The target was a non-specific serine/threonine protein kinase from Herpotrichiellaceae.

Target sequence: MVDDIKLLMIGMSSETYRIGNKVAKICHHPRIARCLSWCPSQGRVELEFYPNGNLKDYFEKNYSSTTEVDKKRWAIQMIESVFYIHSKGVRHADPRLDQWLLDQGNVRLCDFNGSGFDAQPALGLTGRAAQGLECSSHWLPRPDDVDSSVQTDLFALGSSLYELMAGQMPFAGIDDHTIEARYAQRIFPTTGGLSLGIEITRCWNQGFTTAEEFLNTARSKLSEATETSFSVFT

Starting minibinder sequence: SRRRRLRFFLPLLIKSMLSKRRQAAKVRRAGFTREDLRFLRGEAADVLAERRREGTASPEELRTIEDLYEVFAEEEAAA

The two are predicted to dock like this:
Amino acid sequence: MVDDIKLLMIGMSSETYRIGNKVAKICHHPRIARCLSWCPSQGRVELEFYPNGNLKDYFEKNYSSTTEVDKKRWAIQMIESVFYIHSKGVRHADPRLDQWLLDQGNVRLCDFNGSGFDAQPALGLTGRAAQGLECSSHWLPRPDDVDSSVQTDLFALGSSLYELMAGQMPFAGIDDHTIEARYAQRIFPTTGGLSLGIEITRCWNQGFTTAEEFLNTARSKLSEATETSFSVFT
Amino acid sequence: SRRRRLRFFLPLLIKSMLSKRRQAAKVRRAGFTREDLRFLRGEAADVLAERRREGTASPEELRTIEDLYEVFAEEEAAA
């Protein structure tokens, strides 16, 4: 079979080596893009090819055929992927809708180029600070020297889920400075009428301690909502 | 090599589409030498020219690259 994997990362630096080594260790999970090979000498990570591409492009091209059931399934899987990497001591540093690839109607998290991870002295691995690569609509306001964290990933995940449920970026069309100023004042988009709307707002308010807490809450809400539909949650 | 590491850095920042303020903060934190910043400025100019020729880059992507060029130039002058 011809290898259809798209090369996502090319370089021969210590950072590329450390990232590729960590990706190879965590990619054996249903919620993570599968790593087919890791070549440290070439600084390359080869991922399985996912012909449906990333979730953002797919959703935009297939908007009329995307159901609420699809969006609820993807939402849970997006939270599961963040929970999984956090359980492995990894902060993604750039969760956003185009970082999930479609695998037969399911989604897998990708693009760990800016990710941070904990030291693993038993394996001879030093840790790495997460790079904080979130765009303004996904960026938790903080001093510039404060690295990405569990909370910044949850904030960006909230913004990603908003895009999935609302069909547009938080504050679409607004300039970066204004978005950052609004978030600093705890002014967020309204989420009324959205699946997980209350939980999205809770992410922006740093109201979840962990991705696990968020996952448990989201599972409960979506199971309950399938029976009672459209209860007010904002 | 250092040049290879610098060439890896630039695509990472372009993809992230950070505001100019946050780009500047990241460049300052990286601790680049004046020579590094000159190299990165030249690379940003080349990428910008290529994306304009292709005609497929979004306005947001072009703005991001333009901002990076300015940040590298400003930090080079300050170094």

All structures and binding effects described here were predicted by computation rather than measured in a laboratory.

The first mutant changed binder Leu13 to Asp in helix 1 and Ser16 to Lys in the following loop, and its predicted binding was weaker than that of the starting design. Neither residue at position 13 made steady contact. Lys16 kept serine's packing against target Leu133 and added salt bridges to target Asp94 and Asp111, but binder Lys15 lost its backbone hydrogen bond to target Arg96. The new ion pairs may not have repaid that disturbance, and the starting design remained the current lead.

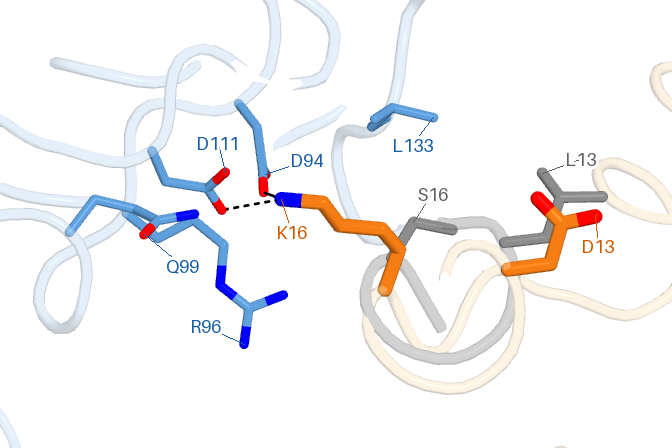
Ser16 to Lys and Leu13 to Asp, with target Asp94, Asp111 and Leu133 (old side chains gray, new ones orange, target residues blue). Dashes in these pictures mark polar contacts in a single prediction; a bond that most other predictions lack is treated as absent in the text.

With Ser16 to Asn and Ser19 to Asp, both in the loop, predicted affinity came out far behind the current lead. The binder adopted a different pose. Ser19 had rested against target Asp176 and hydrogen-bonded to target Glu180, whereas Asp19 held no steady contact, plausibly repelled by those carboxylates. Asn16 still met target Leu133.

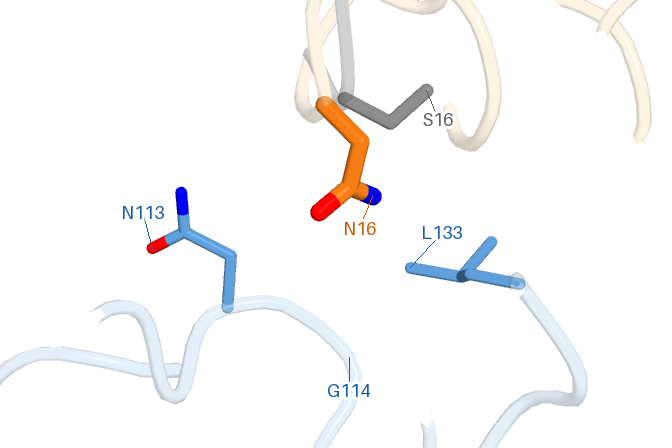
Ser16 to Asn with target Asn113, Gly114 and Leu133, the old binder superposed on the new pose.

After Arg5 to Gln in helix 1 and Ser16 to Glu, computed affinity stood far below that of the current lead. No reliable pose emerged. Since Arg5 had lacked steady contacts, suspicion fell on the larger, acidic residue replacing Ser16 beside target Leu133.

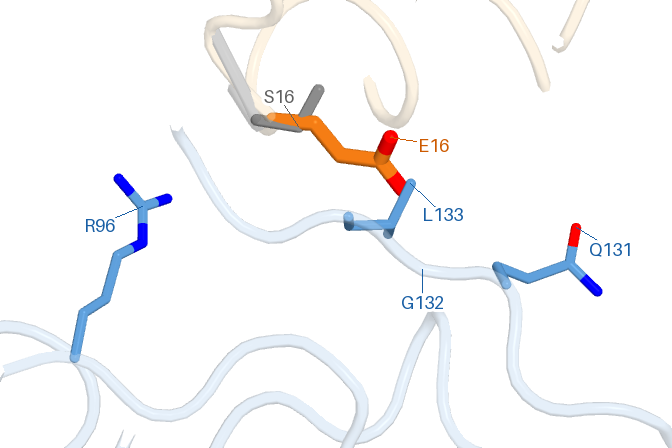
Ser16 to Glu with target Arg96, Gln131 and Leu133, the mutant superposed on the earlier pose.

The loop mutations Ser16 to Gly and Met17 to Arg made the modelled interface more stable, and this mutant became the current lead. Gly16 only grazed the target. Where Met17 had brushed target Cys135, Arg17 packed against it and formed a backbone-to-backbone hydrogen bond with target Leu133, despite lying near the like charge of target Arg96. Glycine's flexibility may have let the main chain settle, although the two mutations were not separated.

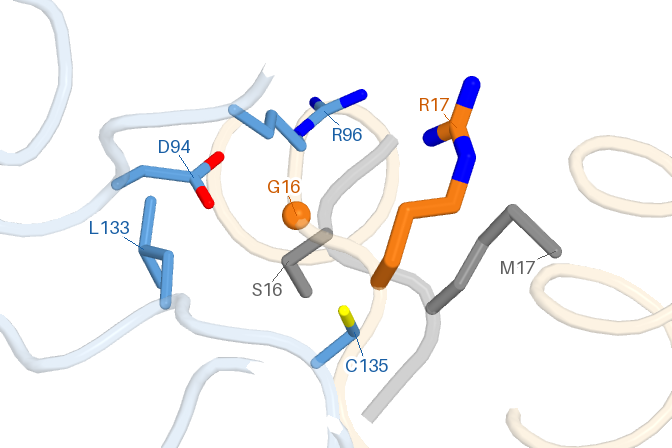
Met17 to Arg and Ser16 to Gly, with target Asp94, Arg96, Leu133 and Cys135.

The mutant carrying Leu18 to Pro in the loop and Ala24 to Arg in helix 2 was predicted to perform on par with the current lead, and was not kept. Proline packed against target Leu133 as leucine had, and position 24 stayed out of steady contact. Binder Lys15 gained salt bridges to target Asp94 and Asp111, perhaps offsetting lost contacts with target Gly132 and Cys135.

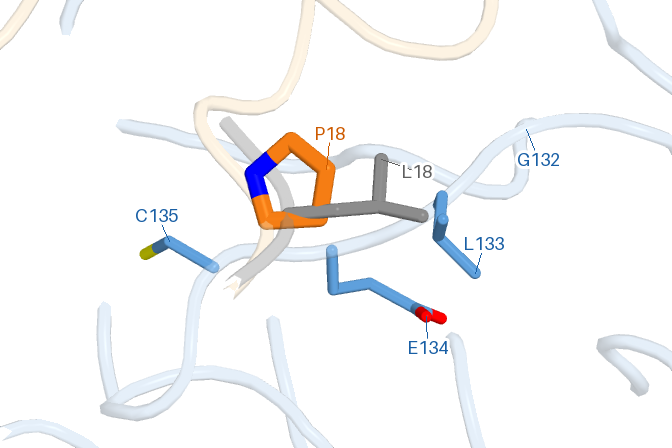
Leu18 to Pro, with target Gly132, Leu133, Glu134 and Cys135.

For Leu12 to Gln with Lys15 to Arg, both in helix 1, predicted binding matched that of the current lead, which stayed in place. Gln12 gave up leucine's packing against target Asn113 and Leu133 but hydrogen-bonded to target Arg128. Arg15 preserved the backbone bond to target Arg96 and reached target Asn113, suggesting an even exchange.

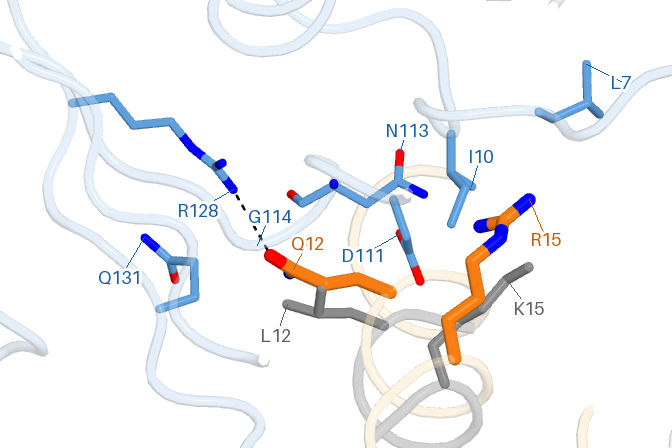
Lys15 to Arg and Leu12 to Gln, with target Asn113, Arg128 and Gln131.

With Leu18 to Val and, in helix 2, Lys26 to His, computed affinity fell behind the current lead. Val18 still touched target Leu133. His26 also settled there, losing lysine's hydrogen bond to the backbone of target Gln131, possibly for lack of reach. The pose shifted, and binder Leu12 parted from target Gln131 and Leu133.

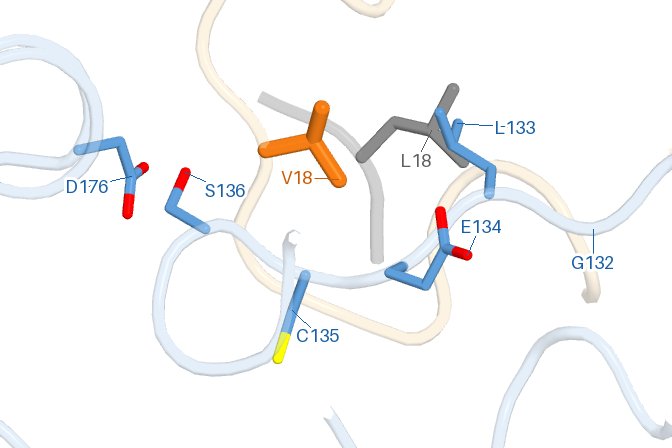
Leu18 to Val, with target Gly132, Leu133 and Glu134.

Phe8 to Leu in helix 1 and Arg21 to Gln in helix 2 left predicted affinity far below that of the current lead. Position 8 contributed little contact either way. Arg21, however, had formed salt bridges with target Asp144 and Glu180, and neutral glutamine merely brushed target His177 and Glu180. Losing the cation at this acidic patch was the likelier cause.

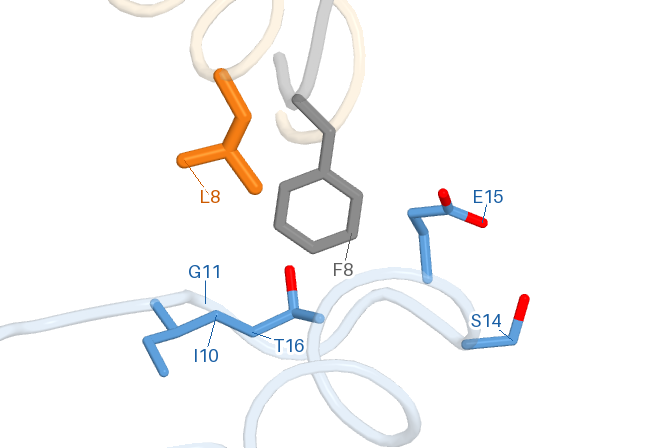
Phe8 to Leu, with target Ile10, Gly11 and Glu15.

After Leu18 to Phe and, in helix 2, Arg22 to Asn, the modelled interface was far less stable, and no pose could be assigned with confidence. Arg22 had hydrogen-bonded to the backbone of target Gly132 and Glu134, paired with the Glu134 carboxylate and lain against target Trp139. Short, uncharged asparagine could hardly do all this, though phenylalanine's bulk beside target Leu133 may also have mattered.

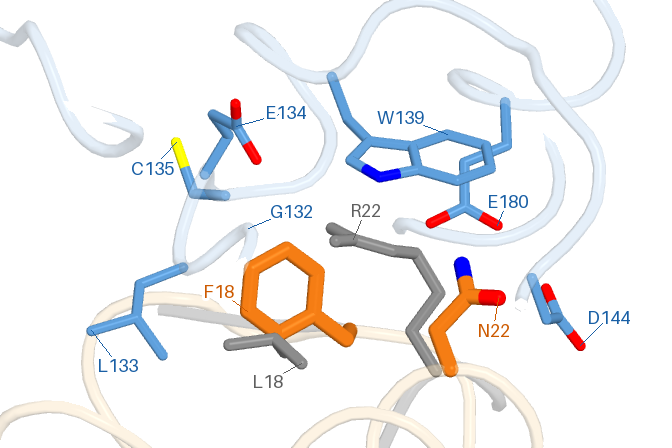
Arg22 to Asn and Leu18 to Phe, with target Gly132, Leu133, Glu134 and Trp139.

The helix 1 mutant combining Arg5 to Glu and Pro11 to Tyr was predicted to outperform the current lead, and replaced it. Neither original residue had held a steady contact. Glu5 packed against target Ser13 and accepted a hydrogen bond from the backbone of target Ser14, while Tyr11 hydrogen-bonded to target Asn113. Binder Phe8 now lay against target Glu15 and Ile19. Removing proline may also have steadied the helix.

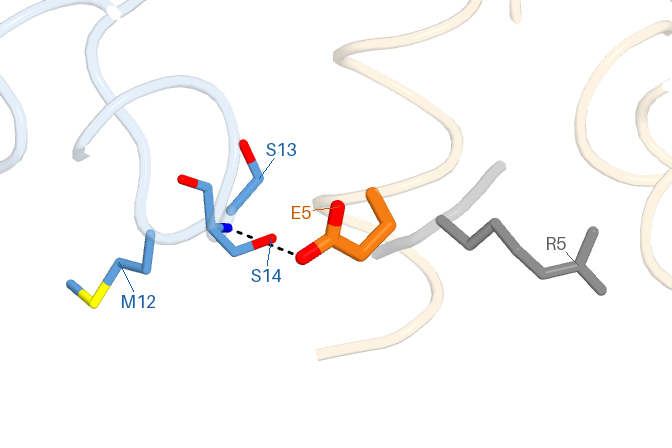
Arg5 to Glu, with target Met12, Ser13 and Ser14.

For Leu18 to Arg with Arg29 to Tyr in helix 2, predicted binding was weaker than that of the current lead. Arg18 traded packing on target Leu133 for hydrogen bonds to the backbone of target Gln131 and Gly132, perhaps competing with binder Lys26, which lost its bond there. Tyr29 lay against target Asp144 and Asp145 but lacked arginine's salt bridge to target Asp147.

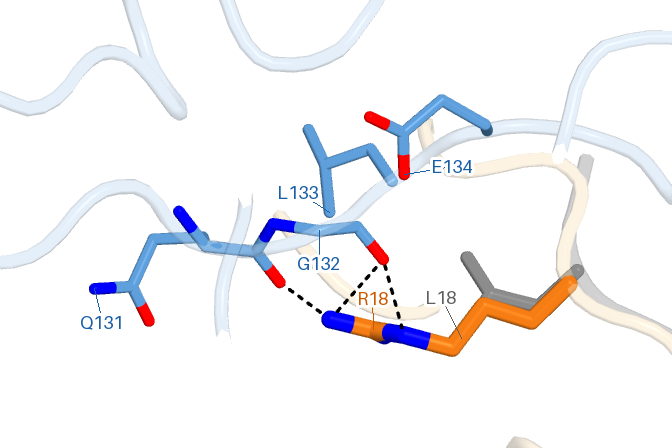
Leu18 to Arg, with target Gln131, Gly132 and Leu133.

With Tyr11 to Phe and Lys26 to Arg, computed affinity came out even, and the current lead was retained. Phe11 packed against target Asn113 in place of a hydrogen bond, suggesting that the hydroxyl was dispensable. Arg26, another long donor, bonded to the backbone of both target Gln131 and Gly132.

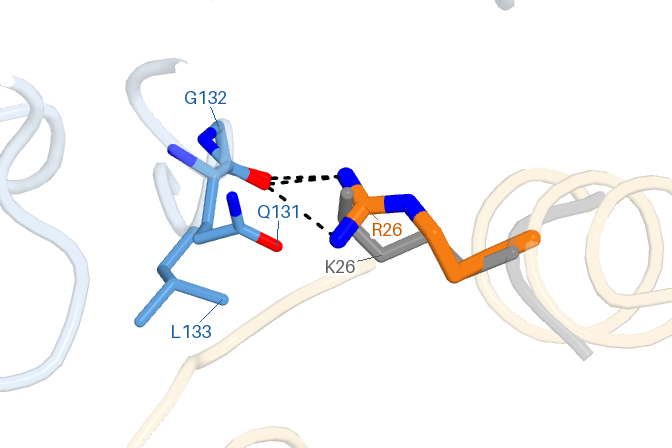
Lys26 to Arg, with target Gln131, Gly132 and Leu133.

After Arg7 to Gln in helix 1 and Arg29 to Met, predicted affinity stood level with the current lead, which was again kept. Position 7 had no steady partner before or after. Met29 exchanged the salt bridge to target Asp147 for packing along target Asp144 and Asp145, and binder Glu5 lost its contacts. Neither that ion pair nor the Glu5 contacts therefore appeared essential.

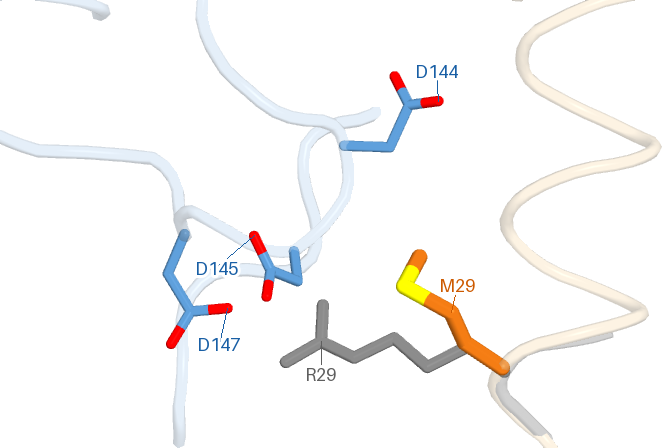
Arg29 to Met, with target Asp144, Asp145 and Asp147.

Phe8 to Leu together with Lys26 to Asn gave a less stable modelled interface. Leu8 only skimmed the target, giving up the ring's packing on target Glu15 and Ile19. Asn26 hydrogen-bonded to target Gln131, but lysine's backbone bond there and its contact with target Gly132 were gone. Either shortened side chain could have been responsible.

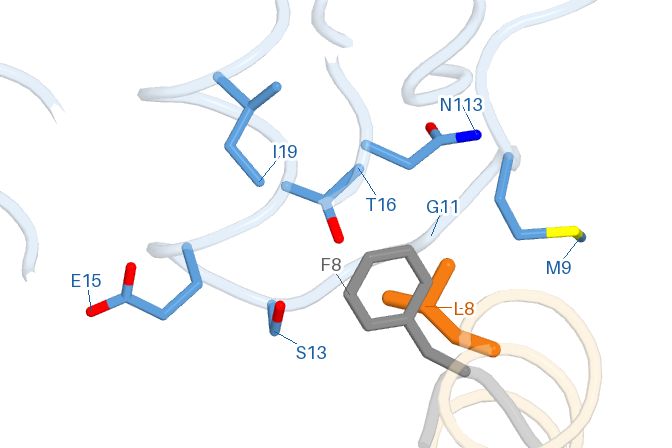
Phe8 to Leu, with target Gly11, Ser13, Glu15 and Ile19.

The mutant with Tyr11 to Phe and Leu12 to Phe was predicted to perform worse than the current lead. Phe12 retained leucine's partners and added target Gly114, while Phe11 lost touch with target Asn113. Because Phe11 had been tolerated earlier, the ring at position 12 may have crowded its neighbour away.

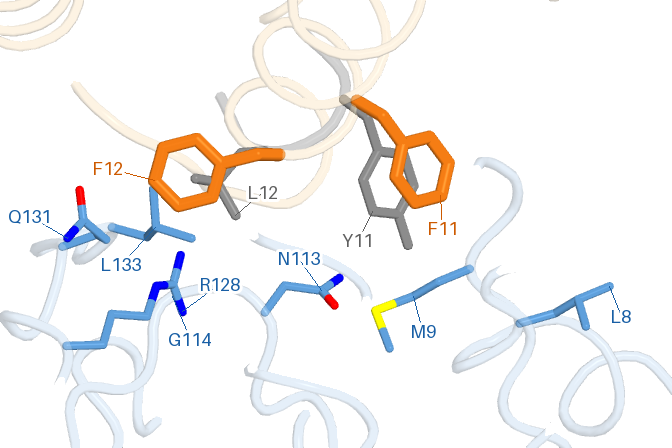
Leu12 to Phe and Tyr11 to Phe, with target Asn113, Gly114, Gln131 and Leu133.

For Lys15 to Arg with Arg17 to Ser, computed binding was comparable to that of the current lead, and neither mutation was adopted. Arg15 kept the backbone bond to target Arg96 and gained a salt bridge to target Asp111. Ser17 still touched target Cys135 and lost the backbone bond to target Leu133, but it also removed a positive charge near target Arg96. These effects plausibly cancelled.

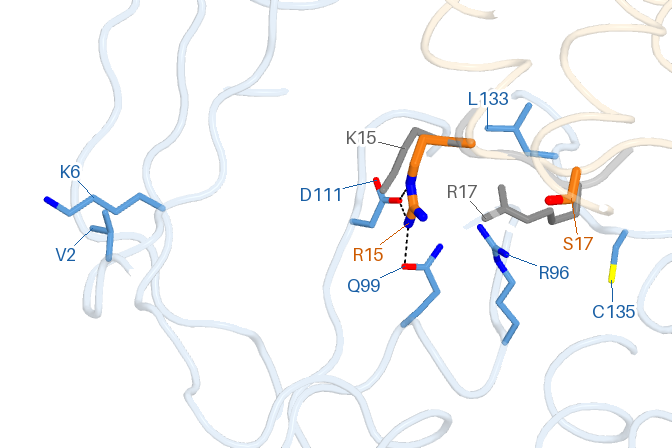
Arg17 to Ser and Lys15 to Arg, with target Arg96, Asp111, Leu133 and Cys135.

With Phe8 to Ile and Arg29 to Tyr, predicted affinity trailed the current lead. Ile8 merely grazed target Ile10, and binder Arg4 and Glu5 lost their hold on target Met12, Ser13 and Ser14. Tyr29 again lacked the salt bridge to target Asp147. Since Met29 had done without it, the missing Phe8 ring or a poor fit of tyrosine seemed the likelier cause.

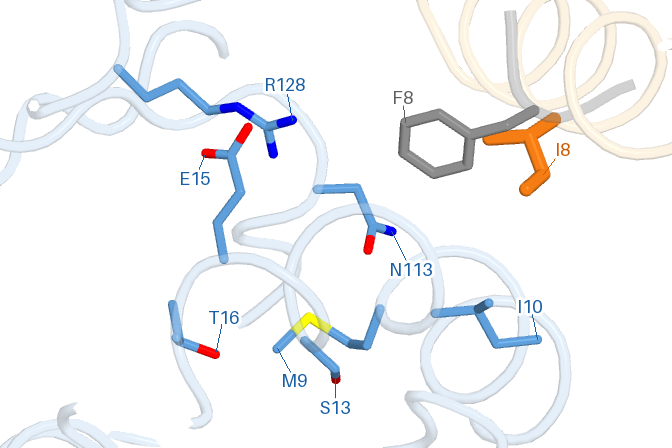
Phe8 to Ile, with target Ile10, Ser13 and Glu15.

The best design overall carried Arg5 to Glu, Pro11 to Tyr, Ser16 to Gly and Met17 to Arg. It was predicted to bind far better than the starting design, through a confidently modelled interface.

Final sequence: SRRRELRFFLYLLIKGRLSKRRQAAKVRRAGFTREDLRFLRGEAADVLAERRREGTASPEELRTIEDLYEVFAEEEAAA

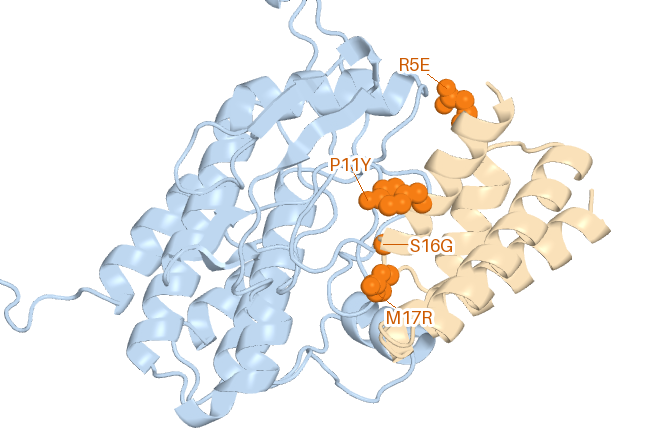
The final complex, with the target pale blue, the binder pale orange and the side chains that differ from the start as orange spheres.

Because mutations came in pairs, preferences at single positions remained inferences. The predictions favored a binder anchored by Arg21, between target Asp144 and Glu180, and Arg22, against target Gly132, Glu134 and Trp139. They also favored a long, basic donor at position 26 for the backbone of target Gln131, and a small neutral donor at 19 for target Glu180. The loop did best with glycine at 16 and leucine or proline at 18, beside target Leu133. In helix 1, the preferred residues were phenylalanine at 8, an aromatic residue at 11, leucine or glutamine at 12, and lysine or arginine at 15, while positions 17 and 29 allowed some variety.

The predictions disfavored mutants that shortened and neutralized Arg21 or Arg22, put an acid at 19, enlarged position 16, removed the ring at 8, or placed a ring at 12, 18, 26 or 29.